Side-chain swaps in a nanobody against a bacterial RNA 2',3'-cyclic phosphodiesterase

An arginine stands on a strand of this bacterial RNA 2',3'-cyclic phosphodiesterase, between a loop bearing an aspartate and a run of small and aliphatic residues. The nanobody covers this stretch and an adjoining helix. All structures and binding effects here are model predictions, and experiments might show otherwise.

Target: MRPLKEVRLFFALWPDQDVRNQVFENLKRVNLDLDQCRLVAASNIHLTLHFIGNTSIAEMKCMDVQARLVNADPFKLTLDYSGYFKKPKVLWFGCQAAPQQLFKLQRSLGQRIAQCAYEPESRPYSPHLTVARKVNRAPESTPFDPVHWAVNRFVLVESISISGEVRYEVVNSFPLPGD

Starting binder: QVQLQESGGGLVMTGGSLRLSCAVSGRTSSIDAIAWFRQAPGKEREFVSGMIEYIGKTYSADSVKDRFTISRDKTKNTVYLQMNSLKPEDTAVYYCAASTSGDYYRITDRSSYNYWGQGTQVTVSS

Structure prediction before any mutation:
């Protein structure tokens, strides 16, 4: 009948409600042209580790097995920077100096899932959490309260299109082991 | 599923006030934004005023921003539109709408809203 074989995937750090609330407290202080910009839906706030794109269910299972083999320690991520990409007109939150543990996690995951028909990006990893698009001018600088994020897991997320709507569903969660 | 039920419409004299209510039920935790739209006879449905739930910001169309105020009662799952200094050109069917869909949304776009009430008539007479 209709093939249900392709899924659209990415790996991410997925905030809990406390982390989301800290993000929202900072976003609320930004003076945005609300009639112009497009906000990221509250449930979709995330920090991408790897964008996979369209792939098969067989490859998703491969990636699931390989992601479970990632050996990385839990760490603290502090978002302390509000950035603006002028060309794509994107407002994002991130780190002035991201922790090495984040880069190690991202690289280790990439090495694991490269064994499944996925080719890791050659460009340097630039961690950021997008909060709005179509931001036509850089917002005025406002105080940024650090967002404290205890990273104890990462997730595999499916991007689902239904009737022109896009939803993100966490397919699986991968705890980071302690020492 | 989200369900929206408007109430509080009616006939009012120019310069008067009305408060519209939108009762929200169903999966209310999935709502990112709630807004009021209106449609006058022979016109397109237009944005009036909206609220972004998770950052607590509101936005109102220029034509109403000094006269209309959107607010929310968190305990009753009800959103209000307080309409003051009403004018004949405010005569329309007023719709409550909710956004629960998409990766991104813009508060003023009708297409950002996937749930709609049935509407309540507001008529402003001289």

Numbering is sequential along each chain, without an antibody numbering scheme. Binder position 32 lies in CDR1, 52–59 in CDR2 and 99–114 in CDR3. Every swap is in the binder and is judged against the baseline, the best design so far.

Trial 1. Y104→F + N114→Q alters CDR3, where Y104 lies against target R38, L39, V40 and R133, and N114 grazes target E165. The predicted effect on binding is unfavorable, and the baseline stands. Q114 still grazes E165, while F104 only brushes L39. Phenylalanine lacks tyrosine's hydroxyl, so the arginine-flanked site may prefer a polar tip.

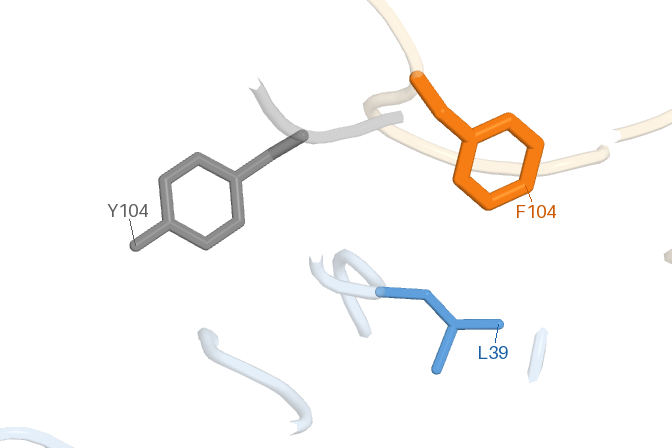
Y104→F beside target L39, with the old binder laid onto the new pose; in close-ups the old side chain is gray, the new one orange and target residues blue. Here and below, any dashes link polar atoms that lie close in one sampled model; the text follows the consensus of the predictions, so the two can differ.

Trial 2. In I55→T + Y59→D, the isoleucine rests on target helix residues F24, L27 and K28, and the tyrosine covers target L34 and D35, hydrogen-bonding to the latter. The computed verdict is much worse binding. T55 no longer reaches F24, and D59 keeps only L34. Lost hydrophobic cover and a carboxylate placed near D35 are both plausible costs.

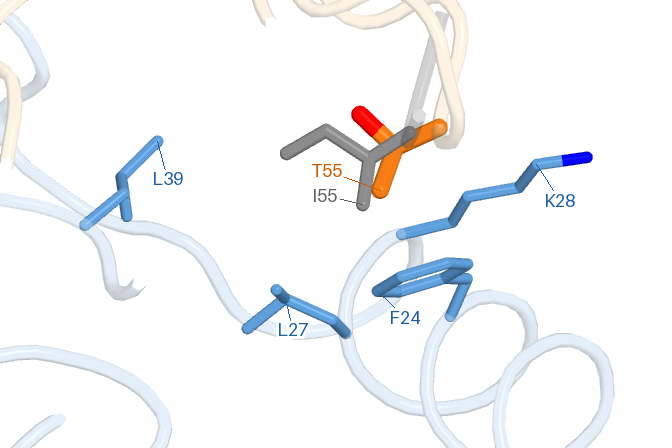
I55→T with target F24, L27, K28 and L39.

Trial 3. Y54→F + S101→N + R106→S changes side chains that hydrogen-bond, respectively, to the target's V40 backbone, E165 and D35 backbone. Our model estimates that binding is greatly diminished. F54 retains the tyrosine's packing on F24 and A42, N101 merely rests on E165, and S106 hardly reaches the target. Each position loses its hydrogen bond, so the blame cannot be assigned to one.

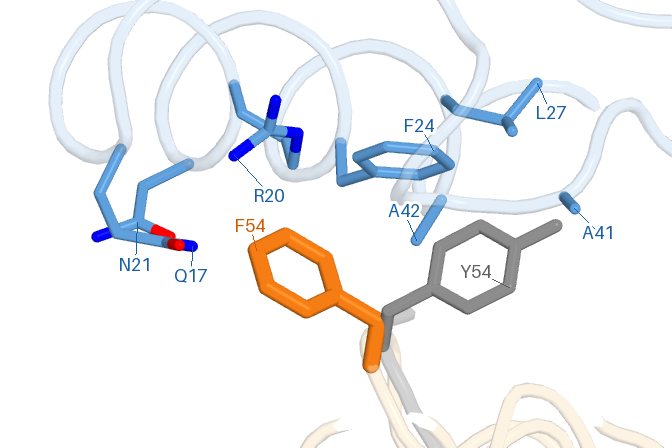
Y54→F among target residues including F24, L27, A41 and A42.

Trial 4. G102→I + Y105→E replaces a glycine whose backbone bonds to target N44 and a tyrosine that pairs backbones with target L39 while covering L39 and A41. Once these swaps are made, the binder is expected to grip far more loosely. No reliable pose emerges. A branched residue may not fit the glycine's place, and glutamate is a poor chemical match for a nonpolar patch.

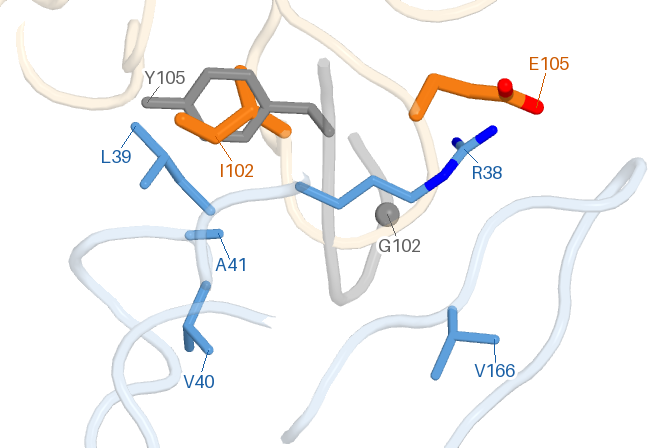
Y105→E + G102→I laid onto the earlier design's pose, with target R38, L39, V40, A41 and V166.

Trial 5. K57→L + Y59→A removes a lysine that bonds to the backbone of target K28 and V30, together with the ring over target L34 and D35. By prediction, the variant binds much less strongly. L57 only skims K28 and L34, and A59 loses D35. Leucine has no amine to offer the carbonyls at the helix end, which likely contributes.

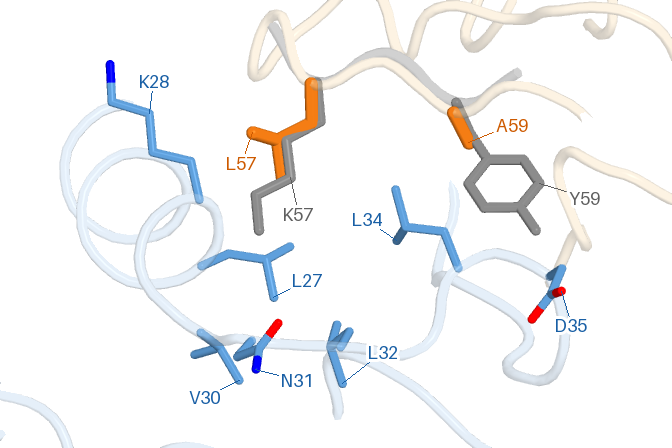
K57→L + Y59→A beside target K28, V30, L34 and D35.

Trial 6. D32→N + D103→E + I107→L makes conservative changes. Binder D32 touches target A41 and bonds to the A42 backbone; D103 pairs backbones with target A41 and V166 and bonds to Y168; I107 leans on target L34. The binder is now predicted to bind more readily, and this design becomes the baseline. The new residues make the same contacts as the old, so contacts do not explain the gain.

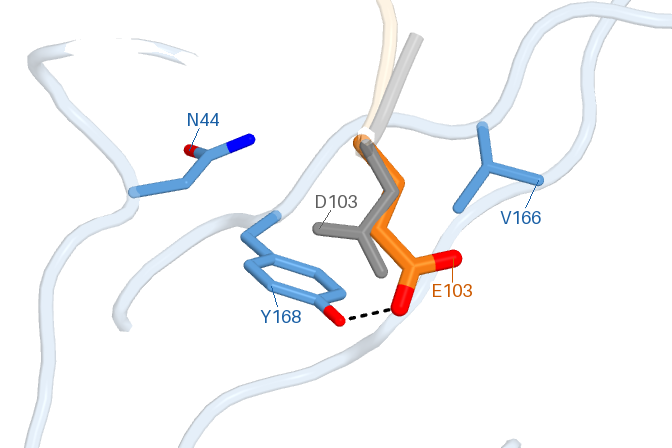
D103→E with target N44, V166 and Y168.

Trial 7. Y59→P + T108→S changes residues that both touch and hydrogen-bond to target D35, the threonine through the target's backbone. The predicted effect is strongly unfavorable. P59 retains only L34, and S108 scarcely meets D35. Binder I52 also loses its packing and Y54 its bond to target V40, suggesting that proline disturbs CDR2 beyond its own position.

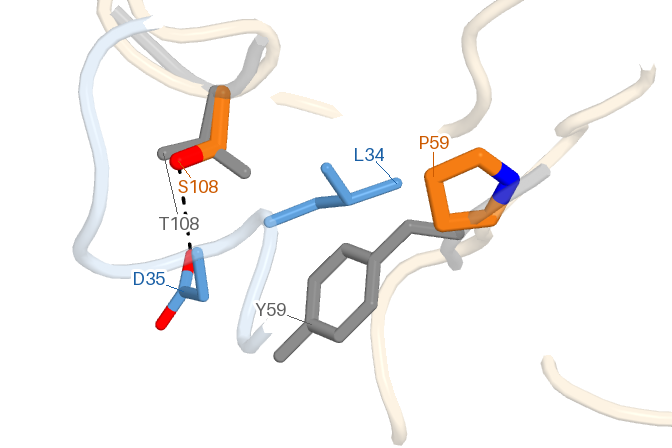
Y59→P + T108→S beside target L34 and D35.

Trial 8. I52→R + I55→V replaces the CDR2 isoleucines, one seated on target L34 and L39, the other on the F24 helix. The verdict from computation is far poorer binding. The complex has no dependable pose. A long, charged arginine between leucines is the likelier culprit, although the shorter valine may contribute.

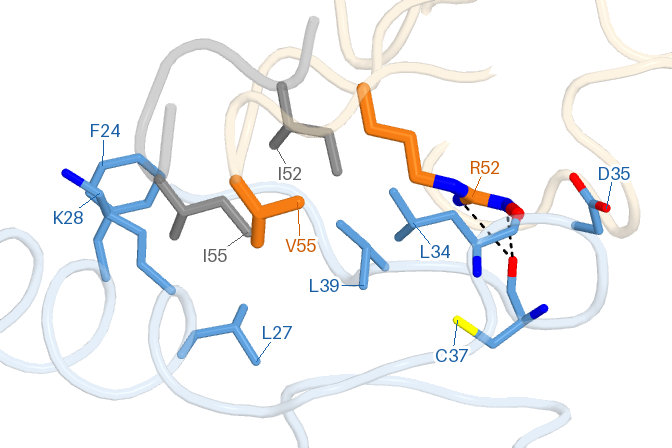
I52→R + I55→V with target F24, L27, K28, L34 and L39.

Trial 9. G102→V + Y105→N alters the glycine, which in this baseline bonds to both target N44 and the V166 backbone, and the ring over target L39 and A41. The model estimates a large loss of binding. The pose shifts, both new residues make only glancing contact, and binder E103 loses its backbone pairing with A41. Added bulk at 102, lost bulk at 105, or both may pull CDR3 out of register.

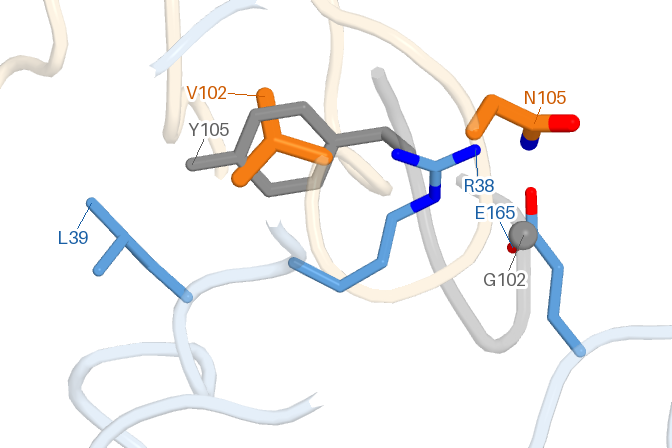
Y105→N + G102→V near target R38, L39 and E165, with the old binder laid onto the new pose.

Trial 10. N32→E + Y54→F + L107→V changes the residues bonded to the backbone of target A42 and V40, respectively, and the leucine on target L34. With these swaps, the expected grip is far looser. E32 adds a bond to the target's S43 backbone and V107 keeps L34, but F54 cannot bond to V40, and binder T108 loses its bond to D35. As in trial 3, the missing hydroxyl is suspect.

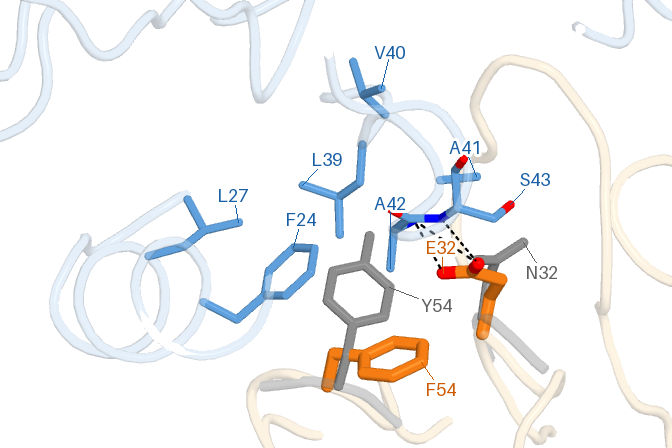
Y54→F + N32→E with target F24, V40, A41, A42 and S43.

Trial 11. K57→N + G102→T replaces the lysine at the end of the target helix and the glycine bonded to target N44 and V166. The variant probably binds less strongly, according to the model. N57 still bonds to the K28 backbone but loses V30 and L34, apparently for lack of reach. T102 trades the glycine's backbone bonds for a bond to target E165.

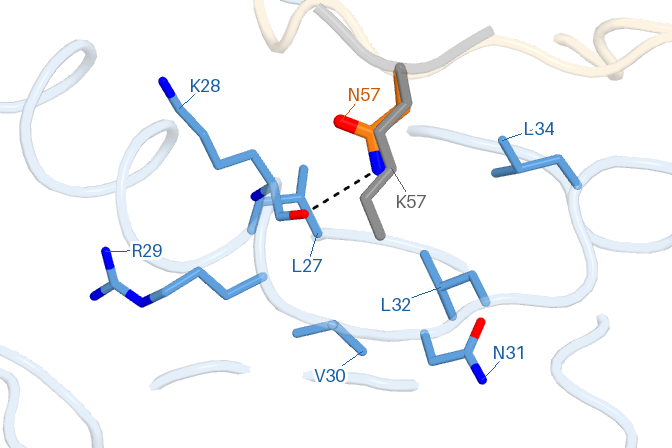
K57→N beside target K28, V30 and L34.

Trial 12. S99→I + Y105→F changes a serine with no persistent target contact and the tyrosine on target L39 and A41. Predicted binding is now stronger, and both swaps join the baseline. F105 preserves the packing and backbone pairing, so the hydroxyl seems dispensable here. I99 makes no lasting target contact either, and the contacts leave the gain unexplained.

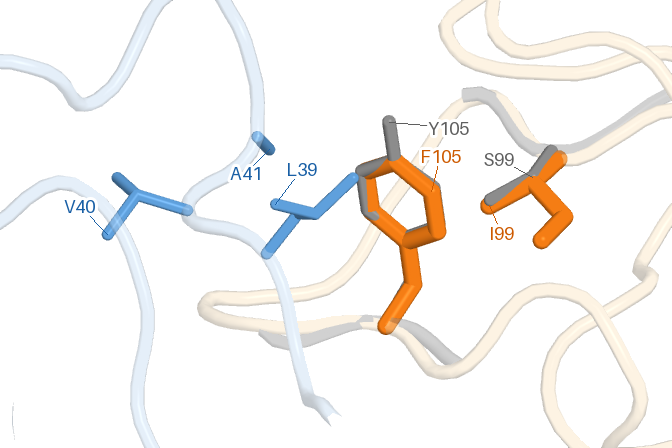
Y105→F + S99→I with target L39, V40 and A41.

Trial 13. I52→Y + Y54→L + E103→M alters the residue on target L34 and L39, the tyrosine bonded to target V40, and the glutamate bonded to target Y168. The computed effect is highly unfavorable. Y52 gains a bond to the L34 backbone, but L54 loses V40, and M103 loses the bonds to Y168 and V166. Binder I55 also leaves F24. Retained packing apparently cannot replace the polar anchors.

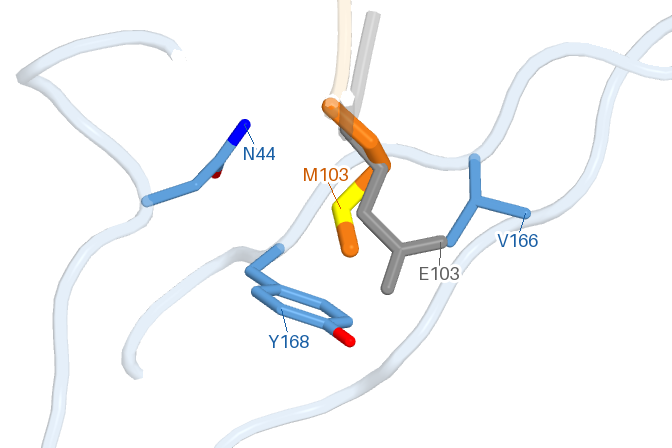
E103→M with target N44, V166 and Y168.

Trial 14. Y104→E + S112→D replaces the tyrosine lying against target R38, L39, V40 and R133, and a serine without steady target contact. The predicted verdict is improved binding, and the pair enters the baseline. E104 forms salt bridges with R38 and R133, and D112 with R38. Charge complementarity is the likely reason, though the swaps cannot be credited separately. Binder R106 now bonds to the Q36 backbone, close to the like charges of target R38 and K134.

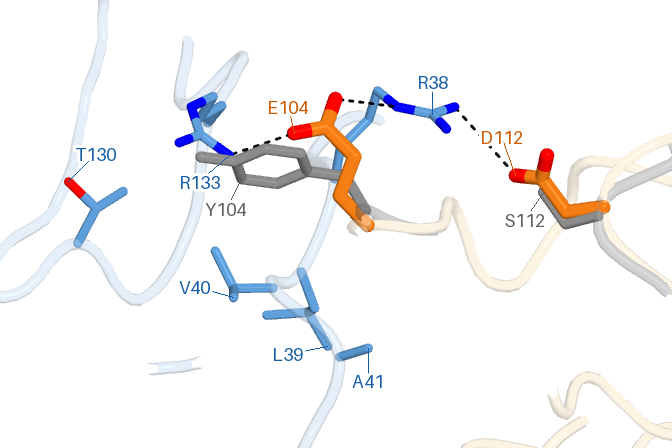
Y104→E + S112→D among target residues including R38 and R133.

Trial 15. N32→V + Y54→I changes residues that bond to the target backbone at A42 and V40. Our model estimates that binding falls sharply. V32 has no lasting contact, I54 keeps only F24, and binder F105 slips off A41. Neither aliphatic side chain can donate a hydrogen bond, which probably matters along this exposed backbone.

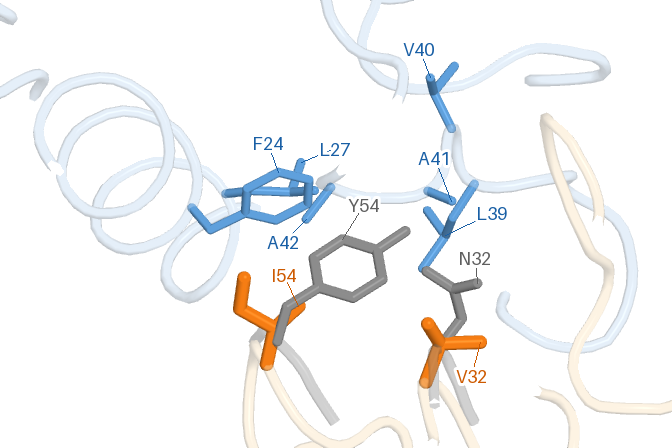
Y54→I + N32→V with target F24, V40, A41 and A42.

Trial 16. I55→W + T58→M + E104→Q replaces the isoleucine on the F24 helix, a threonine grazing target L34, and the glutamate bridging target R38 and R133. The binder is then expected to grip more loosely. W55 misses F24 despite its size, M58 has no steady contact, and binder K57 loses its bond to V30. Q104 still hydrogen-bonds to both arginines but forms no salt bridge. Lost charge and crowding in CDR2 could each contribute.

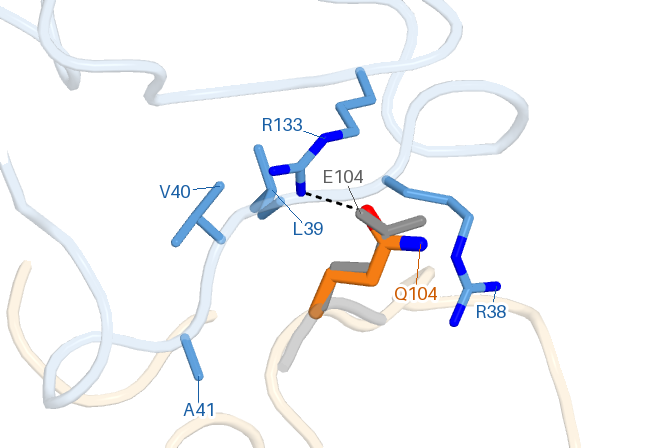
E104→Q among target residues including R38 and R133.

Trial 17. I52→L + Y59→D + R106→K alters the isoleucine on target L34 and L39, the ring on L34 and D35, and the arginine spanning D35, Q36 and R38. The variant is predicted to bind far less strongly. L52 keeps its partners, D59 barely reaches the loop, and K106 engages only D35. As in trial 2, an acid near D35 is a plausible liability.

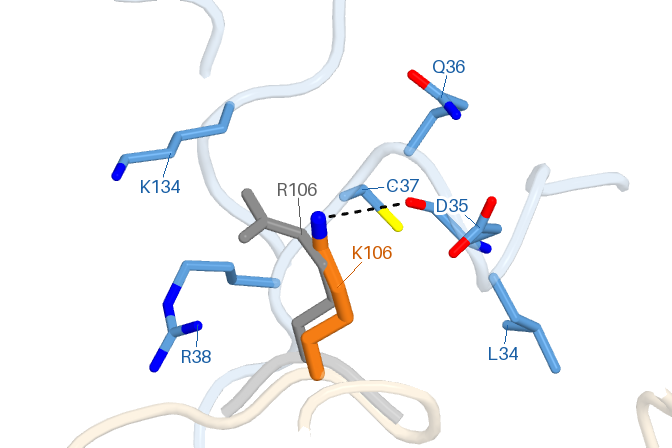
R106→K beside target D35, Q36, R38 and K134.

Trial 18. Y54→L + I55→V + G102→A trims the residues on the target's F24 helix and adds a methyl to the glycine bonded to target N44 and V166. The binder is now modelled as binding much less readily. V55 keeps its contacts, but L54 loses A42 and the V40 bond. A102 loses the glycine's bonds, suggesting that even a methyl is hard to accommodate.

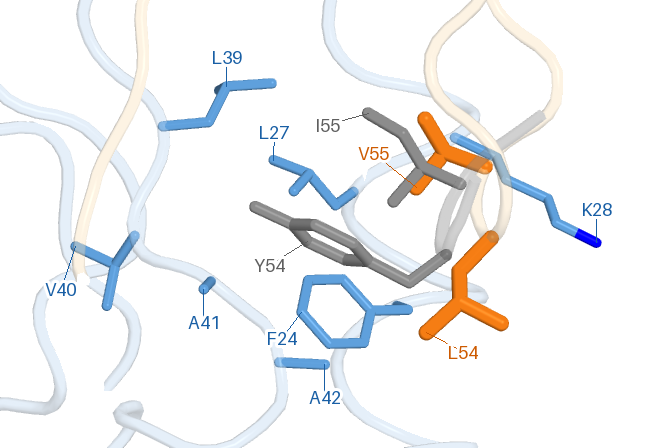
Y54→L + I55→V with target F24, L27, K28, V40 and A42.

The best design is that of trial 14, carrying D32→N + S99→I + D103→E + Y104→E + Y105→F + I107→L + S112→D. It has a confidently modelled interface and is predicted to bind far better than the start.

Final binder: QVQLQESGGGLVMTGGSLRLSCAVSGRTSSINAIAWFRQAPGKEREFVSGMIEYIGKTYSADSVKDRFTISRDKTKNTVYLQMNSLKPEDTAVYYCAAITSGEEFRLTDRSDYNYWGQGTQVTVSS

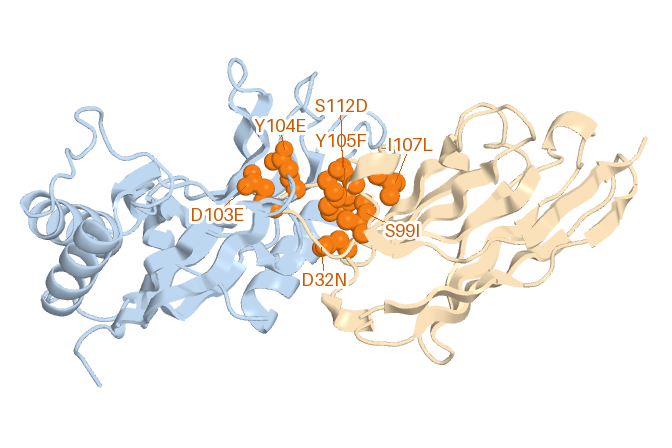
The whole final complex, with the target pale blue, the binder pale orange and side chains that differ from the start as orange spheres.

Because swaps always came in groups, preferences at single positions remain inferences. In CDR3, the predictions favor glycine at 102, glutamate at 103 against target V166 and Y168, and an aromatic ring at 105 over L39 and A41, with the backbone paired to the target's. They favor acids at 104, facing R38 and R133, and at 112, facing R38. S101 supplies a bond to E165, while R106 and T108 hold the D35–Q36 loop.

In CDR2, they favor isoleucines at 52 and 55 on the target's leucines and F24, tyrosine at 54 with its hydroxyl on the V40 backbone, lysine at 57 reaching the K28 and V30 backbone, and tyrosine at 59 over L34 and D35. In CDR1, asparagine at 32 bonds to the A42 backbone. The predictions argue against any side chain at 102, removing the hydroxyl at 54, small or acidic residues at 59, and charged or polar replacements on the nonpolar patches beneath 52, 55 and 105.